User: A phenylalanine sits amid a largely acidic, helical patch on my target, a rubrerythrin diiron-binding domain-containing protein. How does a 76-residue minibinder meet it?

Target sequence: MESSSENIDNLLIEAMNAEIKAKEFYIYASEKAQSKAGKKLFKELADFEQNHYDRVKGIIQTRKNGQKVEDIFSSPGIPSVRSEIEGEFEPNKDEVAMVIDLAIKAEKNAQERYLKIAKMLKDEKEKQIFSNLAQDEKNHQRILEDEFYNLSNKGTIIWE

Starting binder: NIKVSKENKHDLKFMTLNFNFFSEQLIKALEKVKKNGGKASEEEMGNMKSFVAKMIDSAEGLIKTFDQIEKDDAEQ

Backbone model:
């Protein structure tokens, strides 16, 4: 018989799998970008998705063992876009912009998934962990939207 | 007067830009078809349709954002 606990476990597994796919997608995106800035941006985003995968996997295992989940994991912040710095030209700008558009949709879906998980959890500490994960994905979305703007208007990526 | 939040202003700008980008991609694709004697492959047709689908999604998002702006103003 399914229970609310099993429903949460299914959502956590889906989130973990989505993080794997997001990482793979960002590795693909880094290969499509021809600029150093573009490659660096996508490789850093892939690393963040690996971090999210590891955190969700650890949470699943901790819950399975009956242990209380603590927010002992930290995520490195992604630096904000520096608008004063002239960007690096991206020779593959149209394809990279299309890839970024797909990534923005995926980041929005990840936000919704983490917020749904947070809403279903009863422990306030656990809720906060997933709310923070959702905020990380929103930050990723904002960075990607800014780079989409730069690519579409200037043909450049601003990332250091 | 209706106030537009910083977040809604950003969303309006992004979705407008997104619409314009895919419109430009559609124009480029049509120019390529013209150069190929007015013939498009199944893949090229699929790509052009997907560009239009993204333009539709952006336009719908713009309308929803304007609706949200009006809702936010009514809840002052």

Model: That residue is the target's Phe148, and the binder's first helix lies across it with Phe14, Leu17, Asn18 and Phe21. Toward one end of the site are the target's Lys138 and Arg142, and toward the other its Asp94 and Met98. All structures and binding outcomes here come from computation, and none is a measurement.

User: Each step changes the running best, initially the starting binder. Binder Asn18 hydrogen-bonds to target Asp101 and rests against Phe148. What's the predicted verdict on Asn18 to Arg?

Model: Favorable: stronger predicted binding, so Arg18 is carried forward. It keeps the Phe148 contact and forms a salt bridge with Asp101. Arginine probably suits this spot because its long stem can lie against the ring while its positive tip meets the carboxylate.

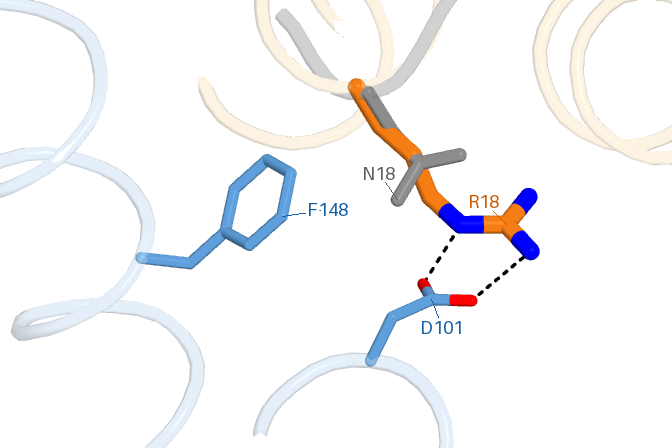
Binder Asn18 to Arg beside target Asp101 and Phe148, with the old side chain gray, the new one orange and target residues blue. These views use one predicted model apiece and draw its polar contacts as dashes; the text counts only contacts that most of the models share.

User: Binder Met15 grazes target Lys108, while Phe21 nestles against target Asp94, Ala97, Met98 and Phe148. Will Met15 to Tyr with Phe21 to Ser let the modelled binder engage more strongly?

Model: No, far less strongly, the prediction says. Tyr15 still only grazes Lys108, and Ser21 retains just Phe148. Binder His10 gains a hydrogen bond to target Asp146, and Phe22 reaches Met98. Losing the ring's broad coverage is the likelier cause, though the changes come together.

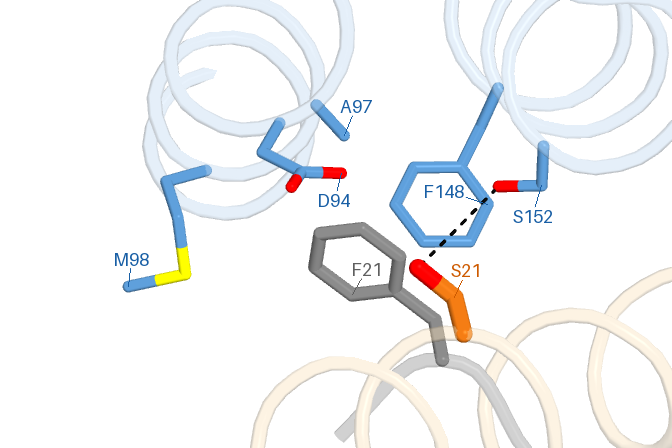
Binder Phe21 to Ser, with target Asp94, Ala97, Met98, Phe148 and Ser152.

User: Binder His10 lies against target Arg142 and Glu145, hydrogen-bonding to the latter, and Phe22 leans on target Asp101. Is His10 to Leu with Phe22 to Leu predicted to strengthen or weaken binding?

Model: It is predicted to weaken it greatly. The variant has no reliable placement, so its contacts can't be read. Leucine can neither donate histidine's hydrogen bond nor offer phenylalanine's flat face, and either loss could matter.

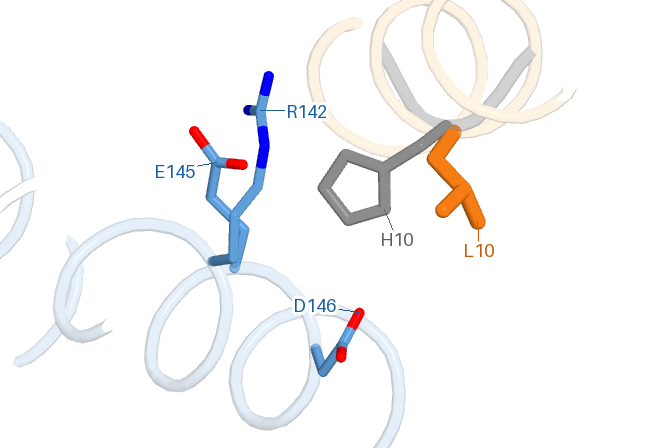
Binder His10 to Leu, overlaid on the earlier design's pose, with target Arg142, Glu145 and Asp146.

User: Binder Glu7 starts out salt-bridged to target Lys138 and Arg142, and Phe22 rests on Asp101. Would Glu7 to Arg with Phe22 to Asn be expected to bind less well than the running best?

Model: Yes, much weaker binding is predicted. Arg7 puts a positive charge near Lys138, and Asn22 hardly reaches Asp101. Repulsion in place of attraction plausibly hurts, but so might the missing ring.

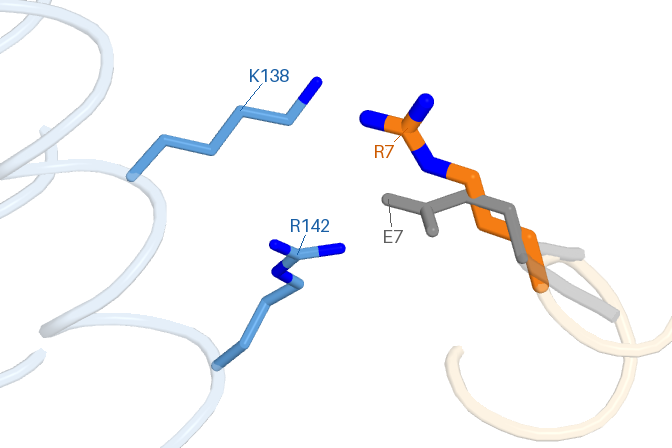
Binder Glu7 to Arg, with target Lys138 and Arg142.

User: Binder Leu17 now sits against target Tyr149, and Asn36 has no lasting target contact. Following Leu17 to Ser and Asn36 to Asp, how does the binder compare with the running best?

Model: It is predicted to bind better, and both changes are kept. Ser17 still touches Tyr149, Asp36 makes no steady contact, and binder His10 adds a hydrogen bond to target Asp146. A smaller residue at 17 may let the helix settle more comfortably, but neither change is tested alone.

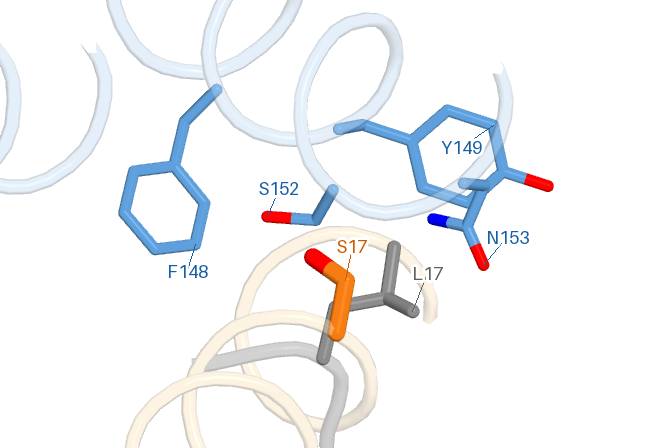
Binder Leu17 to Ser, with target Phe148, Tyr149, Ser152 and Asn153.

User: Binder Arg18 pairs with target Asp101 and touches Phe148, while Lys28 pairs with target Asp94. Up, down or flat: how does Arg18 to Gln with Lys28 to Leu affect predicted binding?

Model: Down. Gln18 keeps Phe148 and hydrogen-bonds to Asp101, while Leu28 scarcely meets Asp94. Binder His10 gains a hydrogen bond to target Arg142, and Ser17 touches Phe148, but these apparently don't repay the lost salt bridges to an acidic surface.

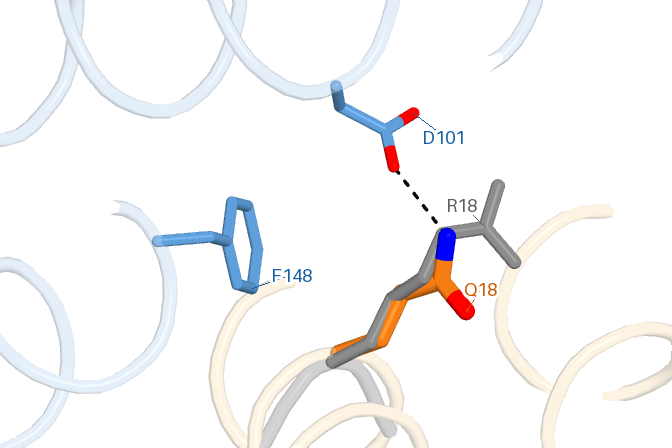
Binder Arg18 to Gln, with target Asp101 and Phe148.

User: Binder Lys13 lies along target Tyr149, and Gln25 against target Met98. What's the verdict on Lys13 to Trp with Gln25 to Lys?

Model: Unfavorable: weaker predicted binding. Trp13 keeps Tyr149, and Ser17 gains a hydrogen bond to target Asn153. However, Lys25 only brushes Met98, and binder Phe51, on the second helix, loses that methionine too. Looser packing around Met98 may be responsible, though the bulky tryptophan can't be excluded.

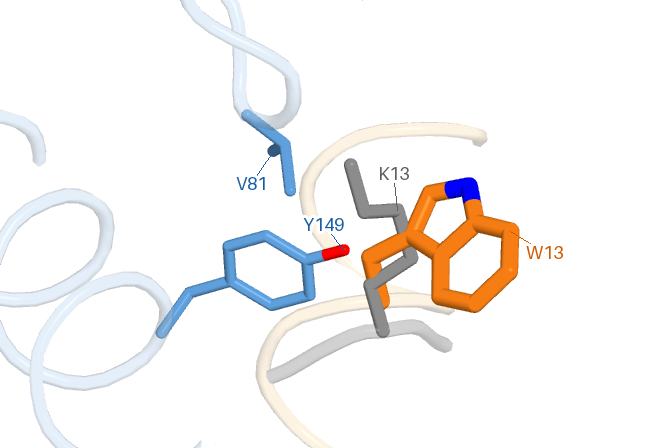
Binder Lys13 to Trp, with target Val81 and Tyr149.

User: Binder Phe14 fits against target Ile104, Glu145 and Phe148, and Arg18 bridges to Asp101 beside Phe148. Will Phe14 to Lys with Arg18 to Gln give stronger predicted engagement?

Model: No, it is predicted to be far weaker, with no trustworthy bound arrangement. Gln18 appeared earlier in a variant that still docked, so suspicion falls more on Lys14, which puts a charge where a ring met nonpolar side chains.

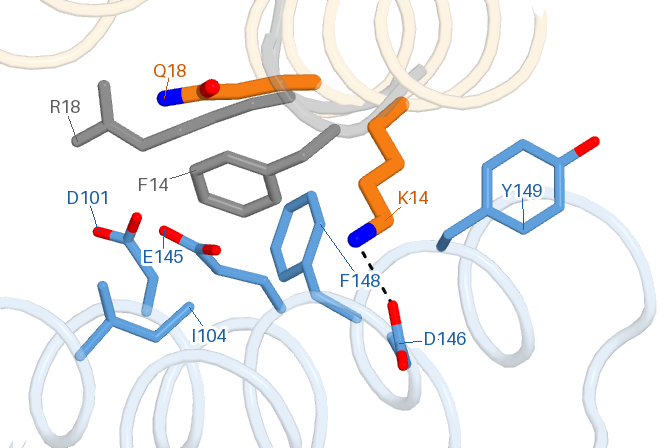
Binder Phe14 to Lys and Arg18 to Gln, with target Asp101, Ile104, Glu145, Asp146, Phe148 and Tyr149.

User: Neither Met15 nor Leu30 of the binder steadily touches the target. Is Met15 to Lys with Leu30 to Lys predicted to strengthen or weaken binding?

Model: It is predicted to strengthen it, and both lysines join the running best. Neither makes a steady contact, although Ser17 gains a hydrogen bond to target Asn153. The contacts don't really explain the gain; added positive charge near an acidic site is one possibility.

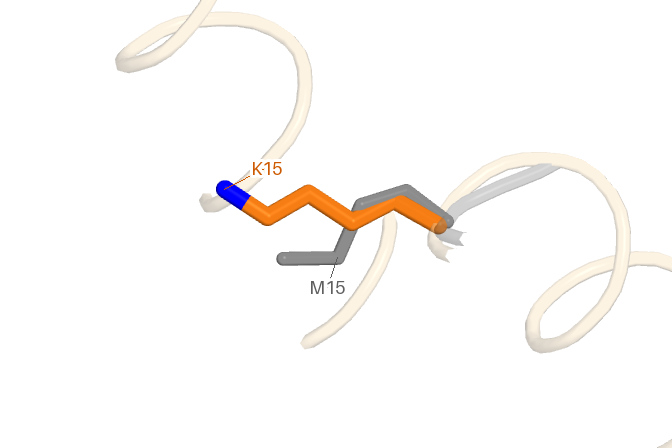
Binder Met15 to Lys, with no target residue close enough to be drawn.

User: Binder Arg18 still holds target Asp101 and Phe148. Would a variant with only Arg18 to Trp be expected to bind less well?

Model: Yes, weaker binding is predicted. Trp18 touches Phe148 and hydrogen-bonds to Asp101, binder Lys54 gains packing against Asp101, and Ser17 loses its bond to Asn153. Asparagine and tryptophan both hydrogen-bond here, yet both trail arginine, which suggests that the charge itself matters.

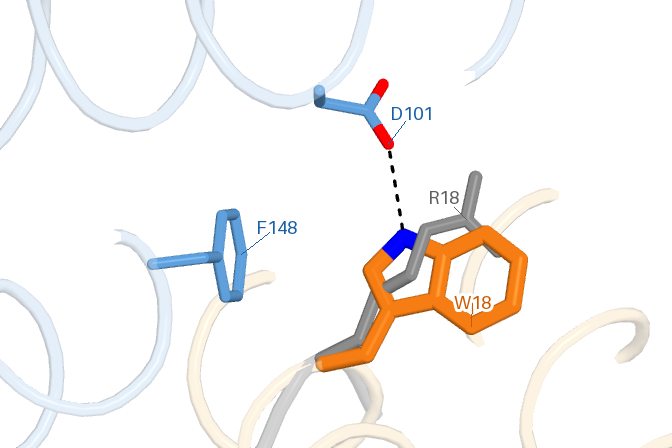
Binder Arg18 to Trp, with target Asp101 and Phe148.

User: Binder Lys13 and Ser17 both touch target Tyr149, and the serine hydrogen-bonds to target Ser152 and Asn153. Following Lys13 to Phe and Ser17 to Phe, how does the binder compare?

Model: It binds worse in the prediction. Phe13 finds no steady partner, and Phe17 lies against Tyr149 and Asn153 without the hydrogen bonds, though binder Gln25 gains one to target Asp94. This fits a preference for something small and polar at 17, but the lost contact at 13 could contribute.

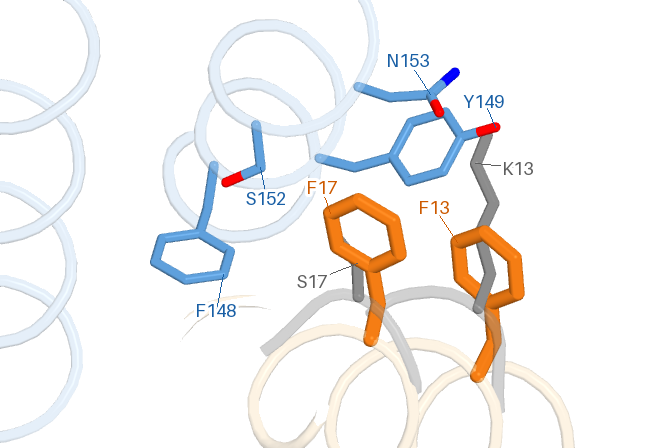
Binder Ser17 to Phe and Lys13 to Phe, with target Phe148, Tyr149, Ser152 and Asn153.

User: Binder Lys13 rests on target Tyr149. Up, down or flat for Lys13 to Val by itself?

Model: Flat, as modelled, so Lys13 stays. Val13 keeps the Tyr149 contact, while Ser17 slips off that ring. Position 13 seems to supply modest packing that doesn't require a charge.

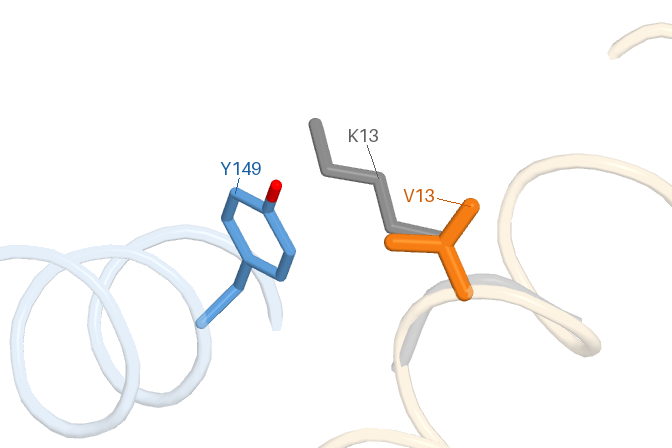
Binder Lys13 to Val, with target Tyr149.

User: With binder Lys13 on target Tyr149, and Phe14 on target Ile104, Glu145 and Phe148, what's the verdict on Lys13 to Met plus Phe14 to Lys?

Model: Unfavorable: much weaker predicted binding, with no dependable pose. Position 13 tolerates valine, and both variants carrying Lys14 lose their placement, so removing Phe14 is the likely cause.

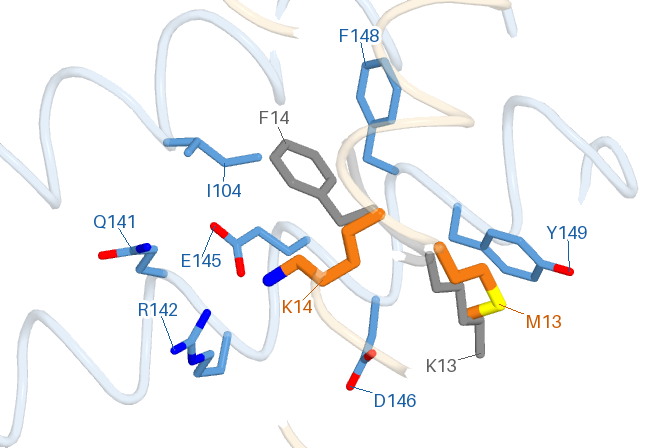
Binder Phe14 to Lys and Lys13 to Met, overlaid on the earlier design's pose, with target Ile104, Gln141, Arg142, Glu145, Asp146, Phe148 and Tyr149.

User: Binder Phe14 has those same partners, and Phe21 covers target Asp94, Ala97, Met98, Phe148 and Ser152. Will Phe14 to Tyr with Phe21 to Ile let the modelled binder engage more strongly?

Model: No, far less strongly by prediction, and no convincing docked structure emerges. Tyrosine adds a hydroxyl that may not fit, while branched isoleucine lacks a ring's reach and flatness. Either could disrupt the packing around Phe148.

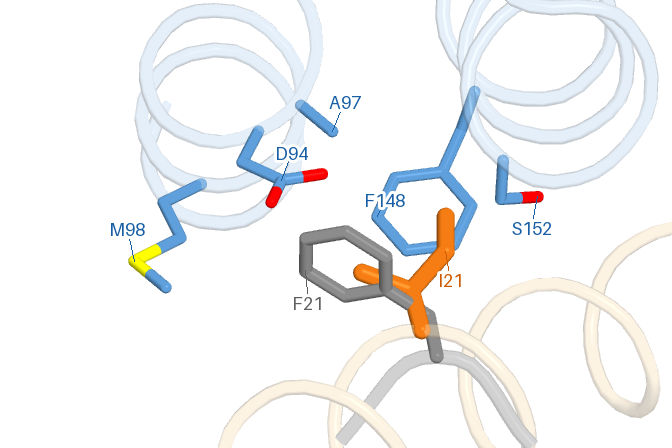
Binder Phe21 to Ile, overlaid on the earlier design's pose, with target Asp94, Ala97, Met98, Phe148 and Ser152.

User: Binder Asp11 pairs with target Arg142 while sitting near the like-charged Glu145, and Lys54 pairs with target Asp101. Is Asp11 to Glu with Lys54 to Gln predicted to strengthen or weaken binding?

Model: It is predicted to weaken it. Glu11 loses the Arg142 bridge but remains near Glu145, and Gln54 hydrogen-bonds to target Lys105 instead of pairing with Asp101. Binder Arg18 gains packing on Asp101 but also nears the positive Lys105. The lost salt bridges probably account for the decline, in unknown shares.

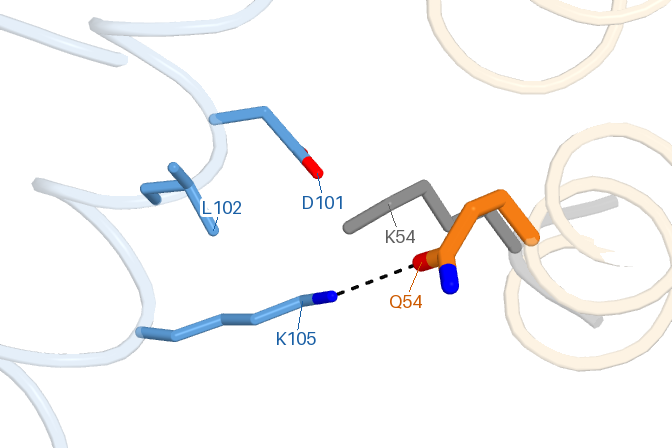
Binder Lys54 to Gln, with target Asp101, Leu102 and Lys105.

User: Binder Glu7 forms a salt bridge with target Arg142. Would the Glu7 to Asp variant be expected to bind less well?

Model: No, comparable binding is predicted, and Glu7 stays. Asp7 preserves the bridge, and Arg18 gains packing on Asp101. Charge seems to matter more than length here.

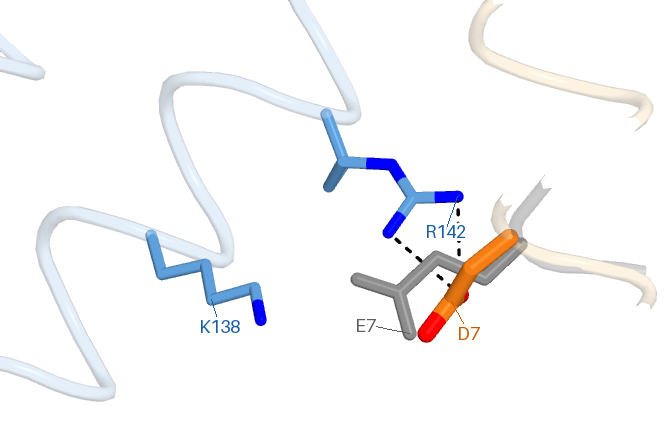
Binder Glu7 to Asp, with target Lys138 and Arg142.

User: Which design comes out best overall?

Model: The one carrying Met15 to Lys, Leu17 to Ser, Asn18 to Arg, Leu30 to Lys and Asn36 to Asp. It is predicted to bind far better than the start, with a confidently modelled interface.

Final binder: NIKVSKENKHDLKFKTSRFNFFSEQLIKAKEKVKKDGGKASEEEMGNMKSFVAKMIDSAEGLIKTFDQIEKDDAEQ

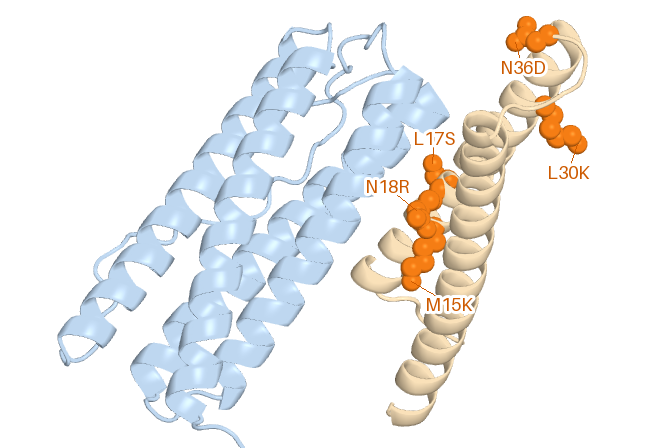
The whole final complex, with the target pale blue, the binder pale orange and side chains that differ from the start as orange spheres.

User: So what does this target want from a binder?

Model: The predictions favor a phenylalanine core, with binder Phe14 against target Ile104 and Phe148, and Phe21 spanning Ala97, Met98 and Phe148. Binder Gln25 and Phe51 add cover over Met98, and Phe22 rests on Asp101.

Around that core they favor complementary charges: binder Arg18 and Lys54 for target Asp101, Lys28 for Asp94, and an acid at 7 plus Asp11 for Arg142. They also favor hydrogen bonds from binder His10 to target Glu145 and Asp146, and from a small Ser17 to Ser152 and Asn153. Position 13 accepts lysine or valine against Tyr149.

They argue against replacing the rings at 14, 21 and 22 or His10, making 7 positive, neutralizing the salt bridges, or putting large aromatics at 13, 17 or 18. Most of this rests on paired changes; the clearest single-position evidence is the predicted advantage of arginine at 18.